The target is PTS sugar transporter subunit IIB from Actinomycetota.

Target sequence: MKIIAVCGMGIGTSVLLKMNAEKVLETLGVSAEVQAADISKAKVDGPSADIILTTPELVYQLEKMPGKIVAIDHVFDLVEIREKLSAALS

Starting nanobody, numbered sequentially along the chain: QVQLVESGGGLVQAGDSLRLSCAASGRTRSVLAYAWFRQAPGKEREFVAAITSVRGSTYYADSVRGRFTISKDNAKNTVNLRMNSLKSEDTAIYYCAASLTLNLRLISEASFYDYWGQGTQVTVSS

Co-folded model of the target and the binder:
Amino acid sequence: MKIIAVCGMGIGTSVLLKMNAEKVLETLGVSAEVQAADISKAKVDGPSADIILTTPELVYQLEKMPGKIVAIDHVFDLVEIREKLSAALS
Amino acid sequence: QVQLVESGGGLVQAGDSLRLSCAASGRTRSVLAYAWFRQAPGKEREFVAAITSVRGSTYYADSVRGRFTISKDNAKNTVNLRMNSLKSEDTAIYYCAASLTLNLRLISEASFYDYWGQGTQVTVSS
């Protein structure tokens, strides 16, 4: 399973989103590869991803990707990330 | 958690119009898509229409295209289905549904939706 983490506030914040997603996936017992990306790389690599974990302002640019789109309002909120990733994995 | 409550169903004559409303409450900011499905007795739930939260793009089943209109009222936090030129085959229980994820390829599939309302009955007599 492949997940792309892309935040509208830049690659540094995408890395934070990736790290928090990895913490959540560990607690869920789910094995997945999480890659941090900026929007340009997410558009190139997105066709190969099962889930795109992003922020609300980027959803429009990514909505046609073949994987599921998840929008995270607060990248530090592990409760939010868990809720929305669980919905995507079900 | 998202709660959905449908209203506006009833008995109408063929050719009439009817407007269904779905009141959304709870963590509605997290919803990326809303849809209407319907289920006639003895049949599986059938996709009717969907609307995306961010862009407001709309999608329709072929059987209702041109007759039904889905819309979202952000001020009232409601999703509406205006049904024109109703036919007897439109008789069903209509359900509102919501998804926390977005996938345009799956938007017409019932299994894509995370939250469901209780349904509202629409009966179209000839």
């Amino acid at each position: 399973m492949k997940i792309i983490a892309v935040c509208g506030m830049g690659i540094g914040t995408s890395v934070l989103l990736k790290m928090n997603a990895e913490k959540v996936l560990e607690t869920l017992g789910v094995s997945a590869e999480v890659q941090a990306a900026d929007i340009s790389k997410a558009k190139v690599d997105g066709p190969s991803a099962d889930i795109i974990l992003t922020t609300p302002e980027l959803v429009y640019q990514l909505e046609k990707m073949p994987g599921k789109i998840v929008a995270i309002d607060h990248v530090f909120d592990l409760v939010e990330i868990r809720e929305k990733l669980s919905a995507a994995l079900s | 958690q998202v709660q959905l409550v449908e209203s506006g169903g009833g008995l109408v004559q063929a050719g009439d119009s009817l407007r269904l409303s779905c009141a959304a409450s709870g963590r509605t900011r997290s919803v990326l898509a809303y849809a209407w499905f319907r289920q006639a007795p003895g049949k599986e739930r059938e996709f009717v229409a969907a609307i995306t939260s961010v862009r407001g793009s709309t999608y329709y089943a072929d059987s209702v295209r041109g007759r039904f209109t889905i819309s979202k009222d952000n001020a009232k936090n409601t999703v509406n289905l205006r049904m024109n030129s109703l036919k007897s085959e439109d008789t069903a229980i209509y359900y509102c549904a919501a998804s926390l994820t977005l996938n345009l390829r799956l938007i017409s599939e019932a299994s894509f939706y995370d939250y469901w309302g209780q349904g509202t009955q629409v009966t179209v007599s000839s």

All structures and binding outcomes here are computed predictions, and none has been measured in an assay.

## Variant 1

Does R55Y+N103T leave the nanobody binding better or worse than the starting sequence?

Prediction: Worse. In CDR2, tyrosine still packs against target Y60 but loses arginine's hydrogen bond to it and salt bridge to target E63. In CDR3, T103 keeps asparagine's contacts with target P66, G67 and K68, so position 55 is the likelier cause. The starting design remains the parent sequence.

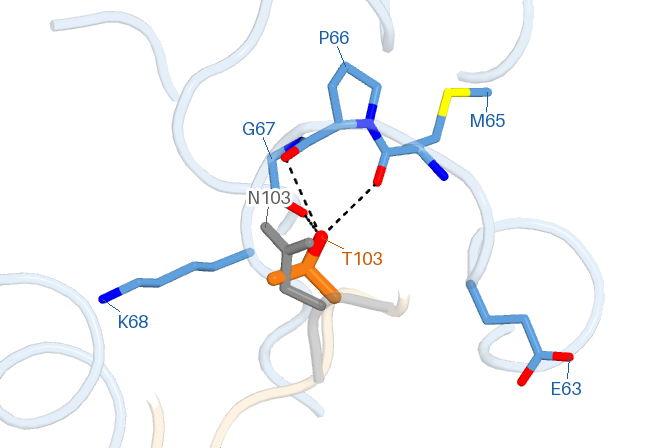
N103T near target P66, G67 and K68, with the old side chain gray, the new one orange and target residues blue. The close-ups each come from a single predicted structure, whose polar contacts are dashed; the text follows the consensus of the predictions, so the two can differ.

## Variant 2

Would V54A+I107L be worth keeping for binding purposes?

Prediction: Yes, binding improves. V54 in CDR2 touches target V59, while alanine touches both V59 and Y60, perhaps because a smaller side chain lets the loop settle closer. Binder L102 also gains packing against target I69. Position 107 in CDR3 makes no lasting contact either way, though its contribution cannot be excluded. Both edits enter the parent sequence.

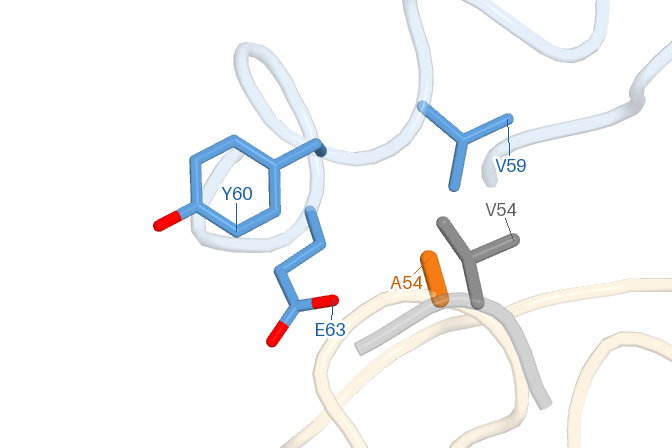
V54A beside target V59, Y60 and E63.

## Variant 3

Could L32Y+L102V give the binder a tighter hold?

Prediction: No, a much looser one. In the parent sequence, L32 in CDR1 rests on target A71, while L102 in CDR3 packs against target E63 and I69 and pairs its backbone with I69. The variant has no reliable modelled placement, so either edit could be responsible. Both are dropped.

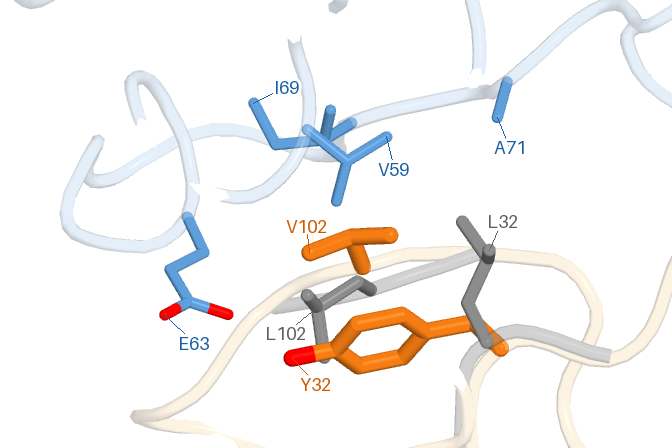
L32Y+L102V with target V59, E63, I69 and A71.

## Variant 4

What is the verdict on R27L+L100Y?

Prediction: Detrimental. Leucine cannot form the salt bridge that R27 in CDR1 makes with target E83. In CDR3, position 100 leaves target E83 and A87 for K84, possibly because the ring does not fit where leucine sits. New contacts from binder S30, L32 and R55 do not compensate, and the parent sequence stands.

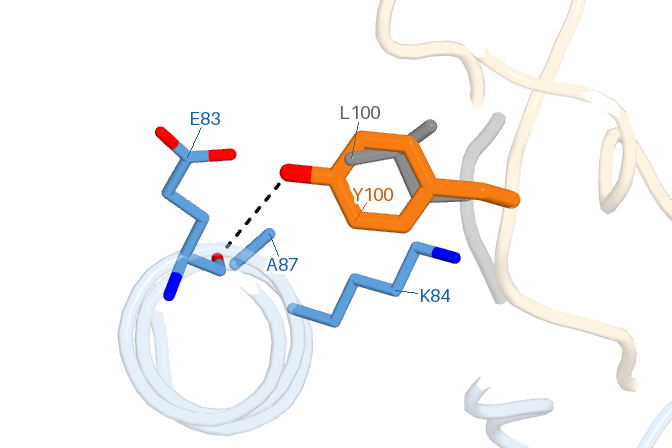
L100Y near target E83, K84 and A87.

## Variant 5

Is L104Y+Y115S a cause for concern about binding?

Prediction: Yes, binding worsens. Both positions lie in CDR3. L104 packs against target E63 and K64, whereas tyrosine keeps only K64. Serine at 115 loses a marginal contact with target E83. Either loss could matter, and neither edit is kept.

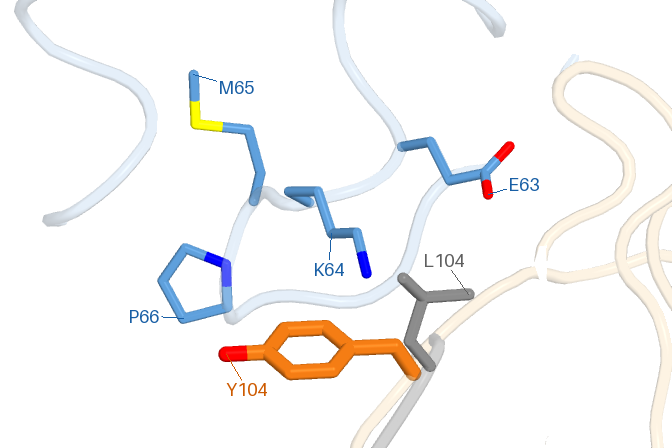
L104Y beside target E63, K64 and P66.

## Variant 6

Is binding increased, decreased or unchanged by N103Q?

Prediction: Increased. Glutamine keeps the hydrogen bond to the backbone of target P66 and the packing against K68, and adds packing against G67. Its extra methylene plausibly lets it lie along this loop while retaining a polar tip. Binder R55 gains a backbone hydrogen bond to target E63 and binder T101 reaches target K68, although binder R105 stops packing against P66. N103Q joins the parent sequence.

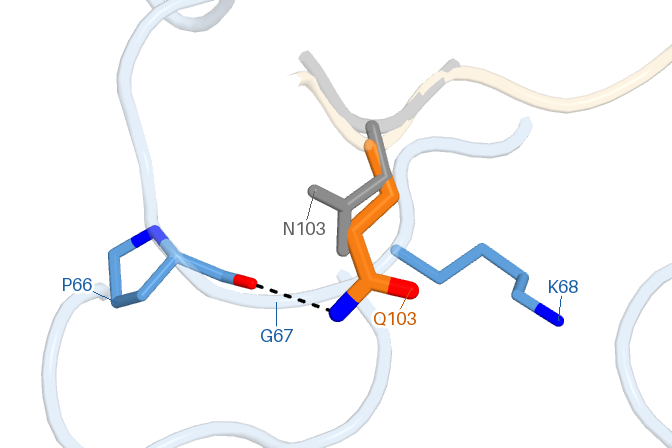
N103Q alongside target P66, G67 and K68.

## Variant 7

With L32R+T101S, how does the nanobody's binding compare with that of the parent sequence?

Prediction: It is much worse. In the parent sequence, L32 now lies against target I69 and A71. Arginine trades I69 for V59 and brings a charge to a nonpolar patch, which is probably costly. In CDR3, serine lacks threonine's methyl group and loses target A88 while keeping K68. The two effects cannot be separated, and both edits are discarded.

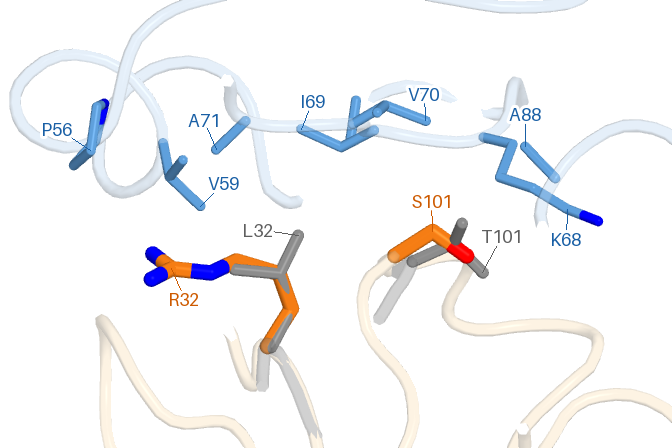
L32R+T101S among target V59, K68, I69, A71 and A88.

## Variant 8

If L32E+L102Y were adopted, would binding benefit?

Prediction: No, it declines sharply, and no dependable bound arrangement emerges. The edits replace both leucines that touch target I69, one with a charge and the other with a large polar ring. Either could plausibly disrupt this hydrophobic contact. The parent sequence is unchanged.

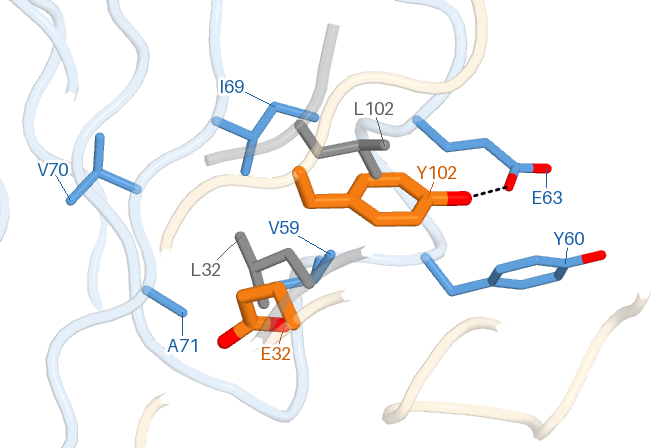
L32E+L102Y near target V59, E63, I69 and A71.

## Variant 9

Might R27Y+L102W tighten the hold on the target?

Prediction: No, the hold is far looser. Tyrosine removes the charge that pairs with target E83, and tryptophan puts a double ring where leucine fits against target E63 and I69. Crowding at 102 is a reasonable suspicion, but the complex is too uncertain to show it. Neither edit carries forward.

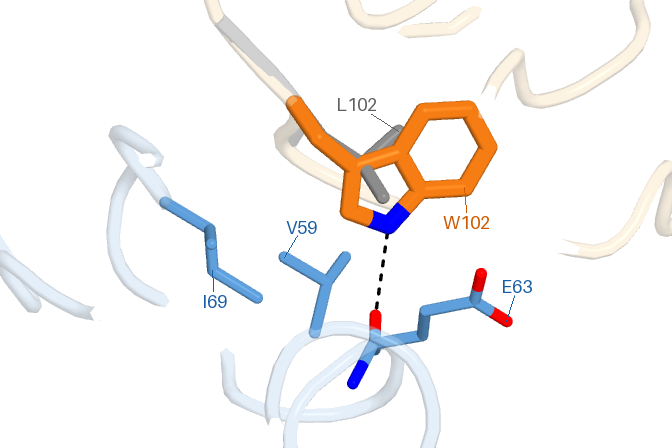
L102W with target V59, E63 and I69.

## Variant 10

How should S57H+L102R be judged?

Prediction: Strongly detrimental. S57 in CDR2 hydrogen bonds to target E63 in the parent sequence, and L102 packs against that same residue. Arginine might seem a good partner for the glutamate, but it also replaces a nonpolar contact with target I69. With no trustworthy placement for the variant, the cause stays open. Both edits are dropped.

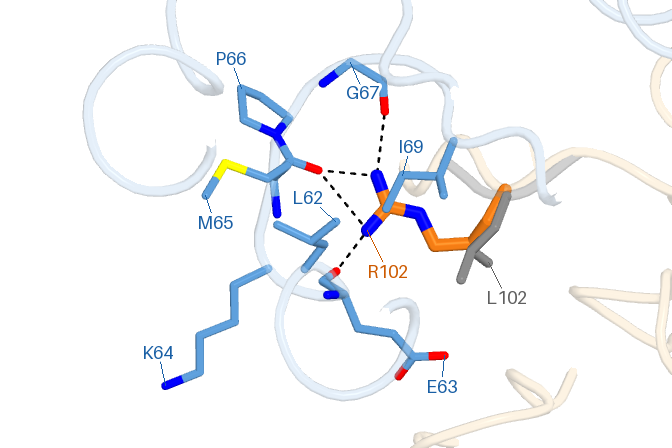
L102R near target E63, P66 and I69.

## Variant 11

Is there reason to worry about binding with L100I+L106E?

Prediction: No, binding is enhanced. Isoleucine keeps leucine's packing against target A87 and gives up E83. Position 106 in CDR3 has no persistent target contact before or after. The contacts do not explain the gain, and neither edit can be credited alone. Both enter the parent sequence.

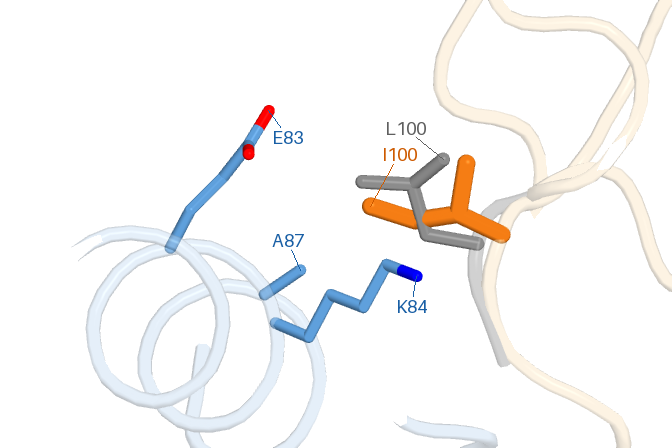
L100I beside target E83, K84 and A87.

## Variant 12

Does R27Y increase binding, decrease it or leave it unchanged?

Prediction: Essentially unchanged. Tyrosine exchanges the salt bridge with target E83 for a hydrogen bond to target D73, while binder S30 loses its bond to target K84. The salt bridge therefore seems replaceable, which points to L102W as the main problem in variant 9. The parent sequence keeps R27.

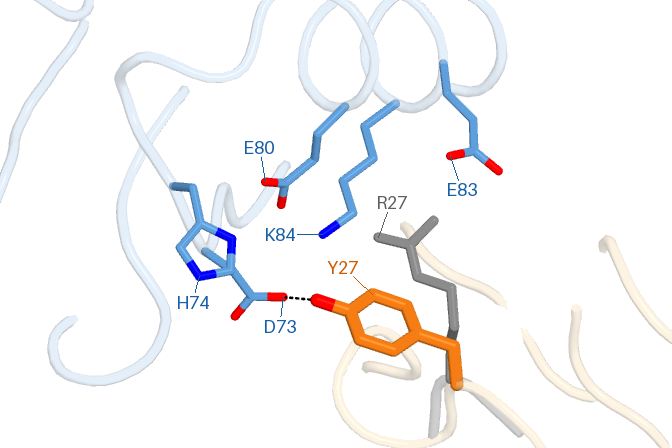
R27Y near target D73, E83 and K84.

## Variant 13

Is binding better or worse with R55N+T101A?

Prediction: Worse. R55 packs against target Y60 and E63 and hydrogen bonds to both. Asparagine removes a positive charge near target K64, but keeps only the Y60 packing and a bond to E63. Alanine at 101 loses target A88, as serine did. Binder T52 also loses E63, while binder I100 picks up target K84. Shorter side chains may cover too little surface at either position, and the edits are not kept.

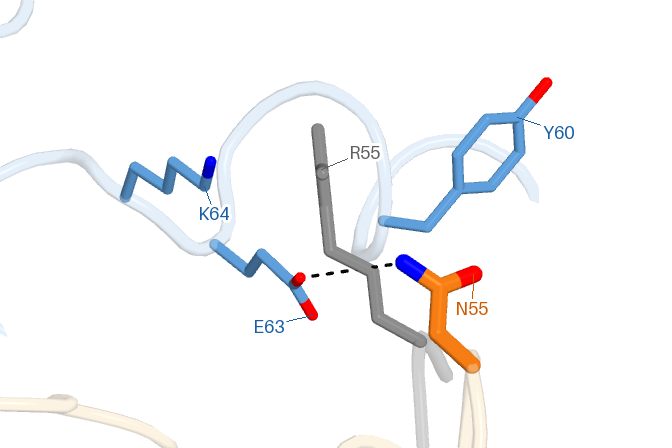
R55N with target Y60, E63 and K64.

## Variant 14

Would S57N+L102F be worth adopting for binding?

Prediction: No, binding declines. Phenylalanine preserves leucine's packing and its backbone bond to target I69, but asparagine at 57 only grazes target E63. Binder T52 also loses E63 and binder L32 loses I69, although binder I100 gains target K84. Either larger side chain could be displacing its neighbours. The parent sequence stands.

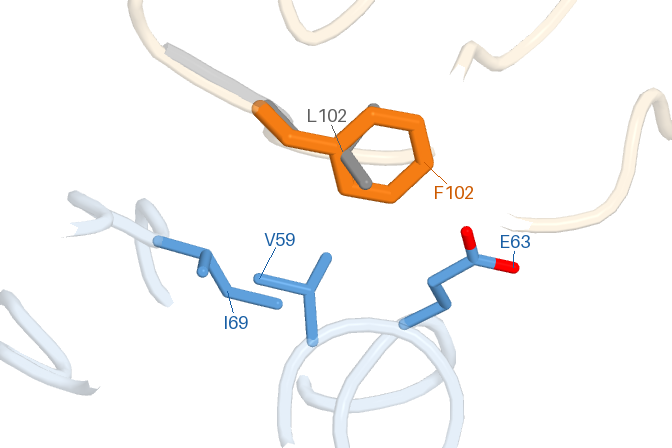
L102F beside target V59, E63 and I69.

## Variant 15

Could S30N+L104T strengthen the binder's grip?

Prediction: No, the grip stays similar. In CDR1, asparagine keeps serine's hydrogen bond to target K84 and adds packing against it. Threonine at 104 replaces packing on target E63 with a hydrogen bond to its backbone. Both positions appear to tolerate these polar alternatives, though opposing effects could cancel. Neither edit is adopted.

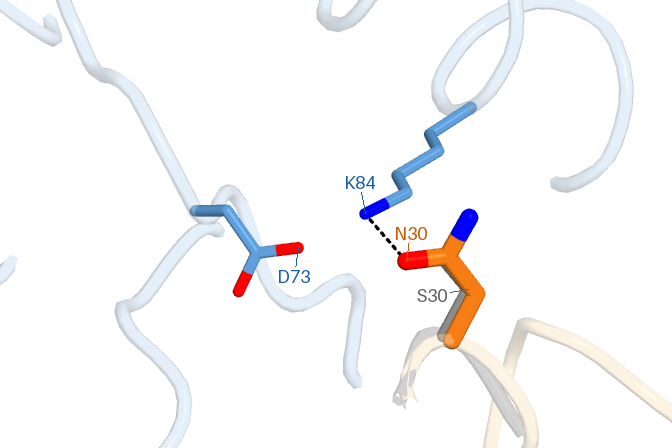
S30N near target D73 and K84.

## Variant 16

What is the verdict on I100F?

Prediction: Detrimental. The ring leaves target A87 for K84, as tyrosine did in variant 4, and binder S30 again gains a hydrogen bond to target D73. With only one edit involved, this supports the inference that the site by A87 suits an aliphatic side chain better than an aromatic one. I100 stays.

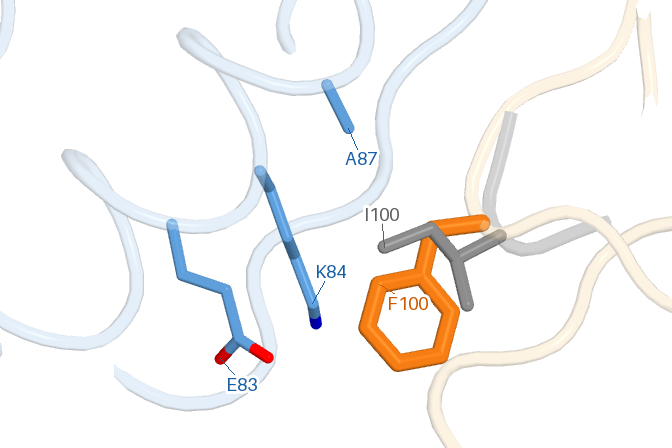
I100F with target E83, K84 and A87.

## Variant 17

Should T101I raise any concern about binding?

Prediction: No, it seems to leave binding about the same. Isoleucine retains target K68 and A88 and adds A87, without a clear benefit. Threonine's hydroxyl thus appears dispensable, while the branched shape both residues share may be what reaches A88. The parent sequence keeps T101.

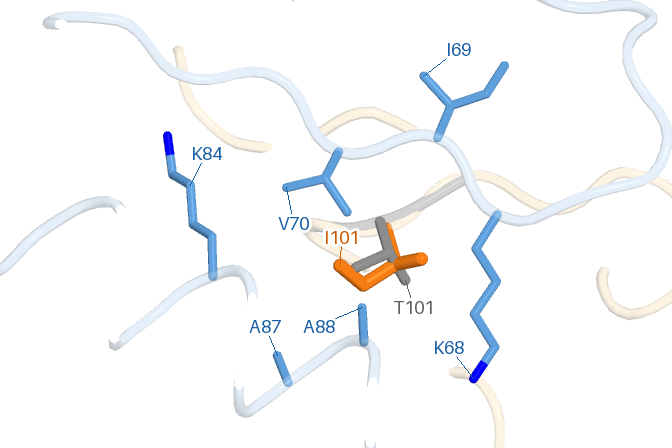
T101I among target K68, A87 and A88.

## What the predictions favor

The best design carries V54A, I107L, N103Q, L100I and L106E. It has a confidently modelled interface and is predicted to bind far better than the starting nanobody.

Final sequence: QVQLVESGGGLVQAGDSLRLSCAASGRTRSVLAYAWFRQAPGKEREFVAAITSARGSTYYADSVRGRFTISKDNAKNTVNLRMNSLKSEDTAIYYCAASITLQLRELSEASFYDYWGQGTQVTVSS

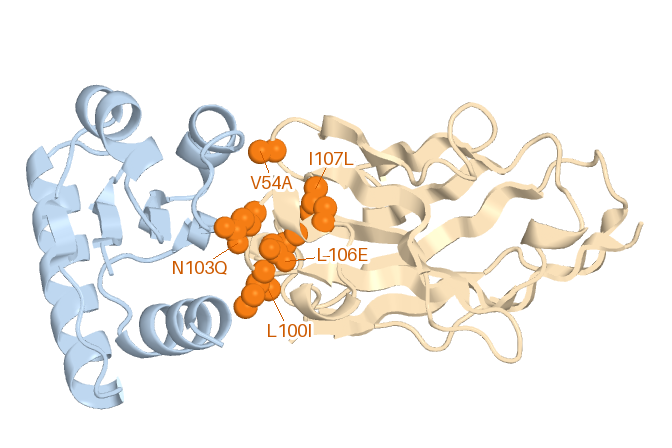
The final complex, with the target pale blue, the binder pale orange and side chains that differ from the start as orange spheres.

The predictions favor leucines at binder positions 32 and 102, covering target I69 and A71, with the backbone of 102 bonded to I69. Every variant altering either fares worse, usually by a wide margin, although each includes a second edit. The predictions suggest avoiding charges and large rings at both.

Around target V59, Y60 and E63, the favored CDR2 has a small residue at 54, a long arginine at 55, and T52 and S57 hydrogen bonding to E63. Along the target loop from P66 to K68, glutamine at binder position 103 is preferred to asparagine, the only gain traced to a single edit.

Against target A87 and A88, the predictions favor an aliphatic residue at binder position 100 and a branched one, threonine or isoleucine, at 101. They argue against aromatic rings at 100 and, less directly, against shrinking 101. Binder positions 27, 30 and 104 appear more permissive, accepting some alternatives that still hydrogen bond to the target, but with no predicted gain in binding.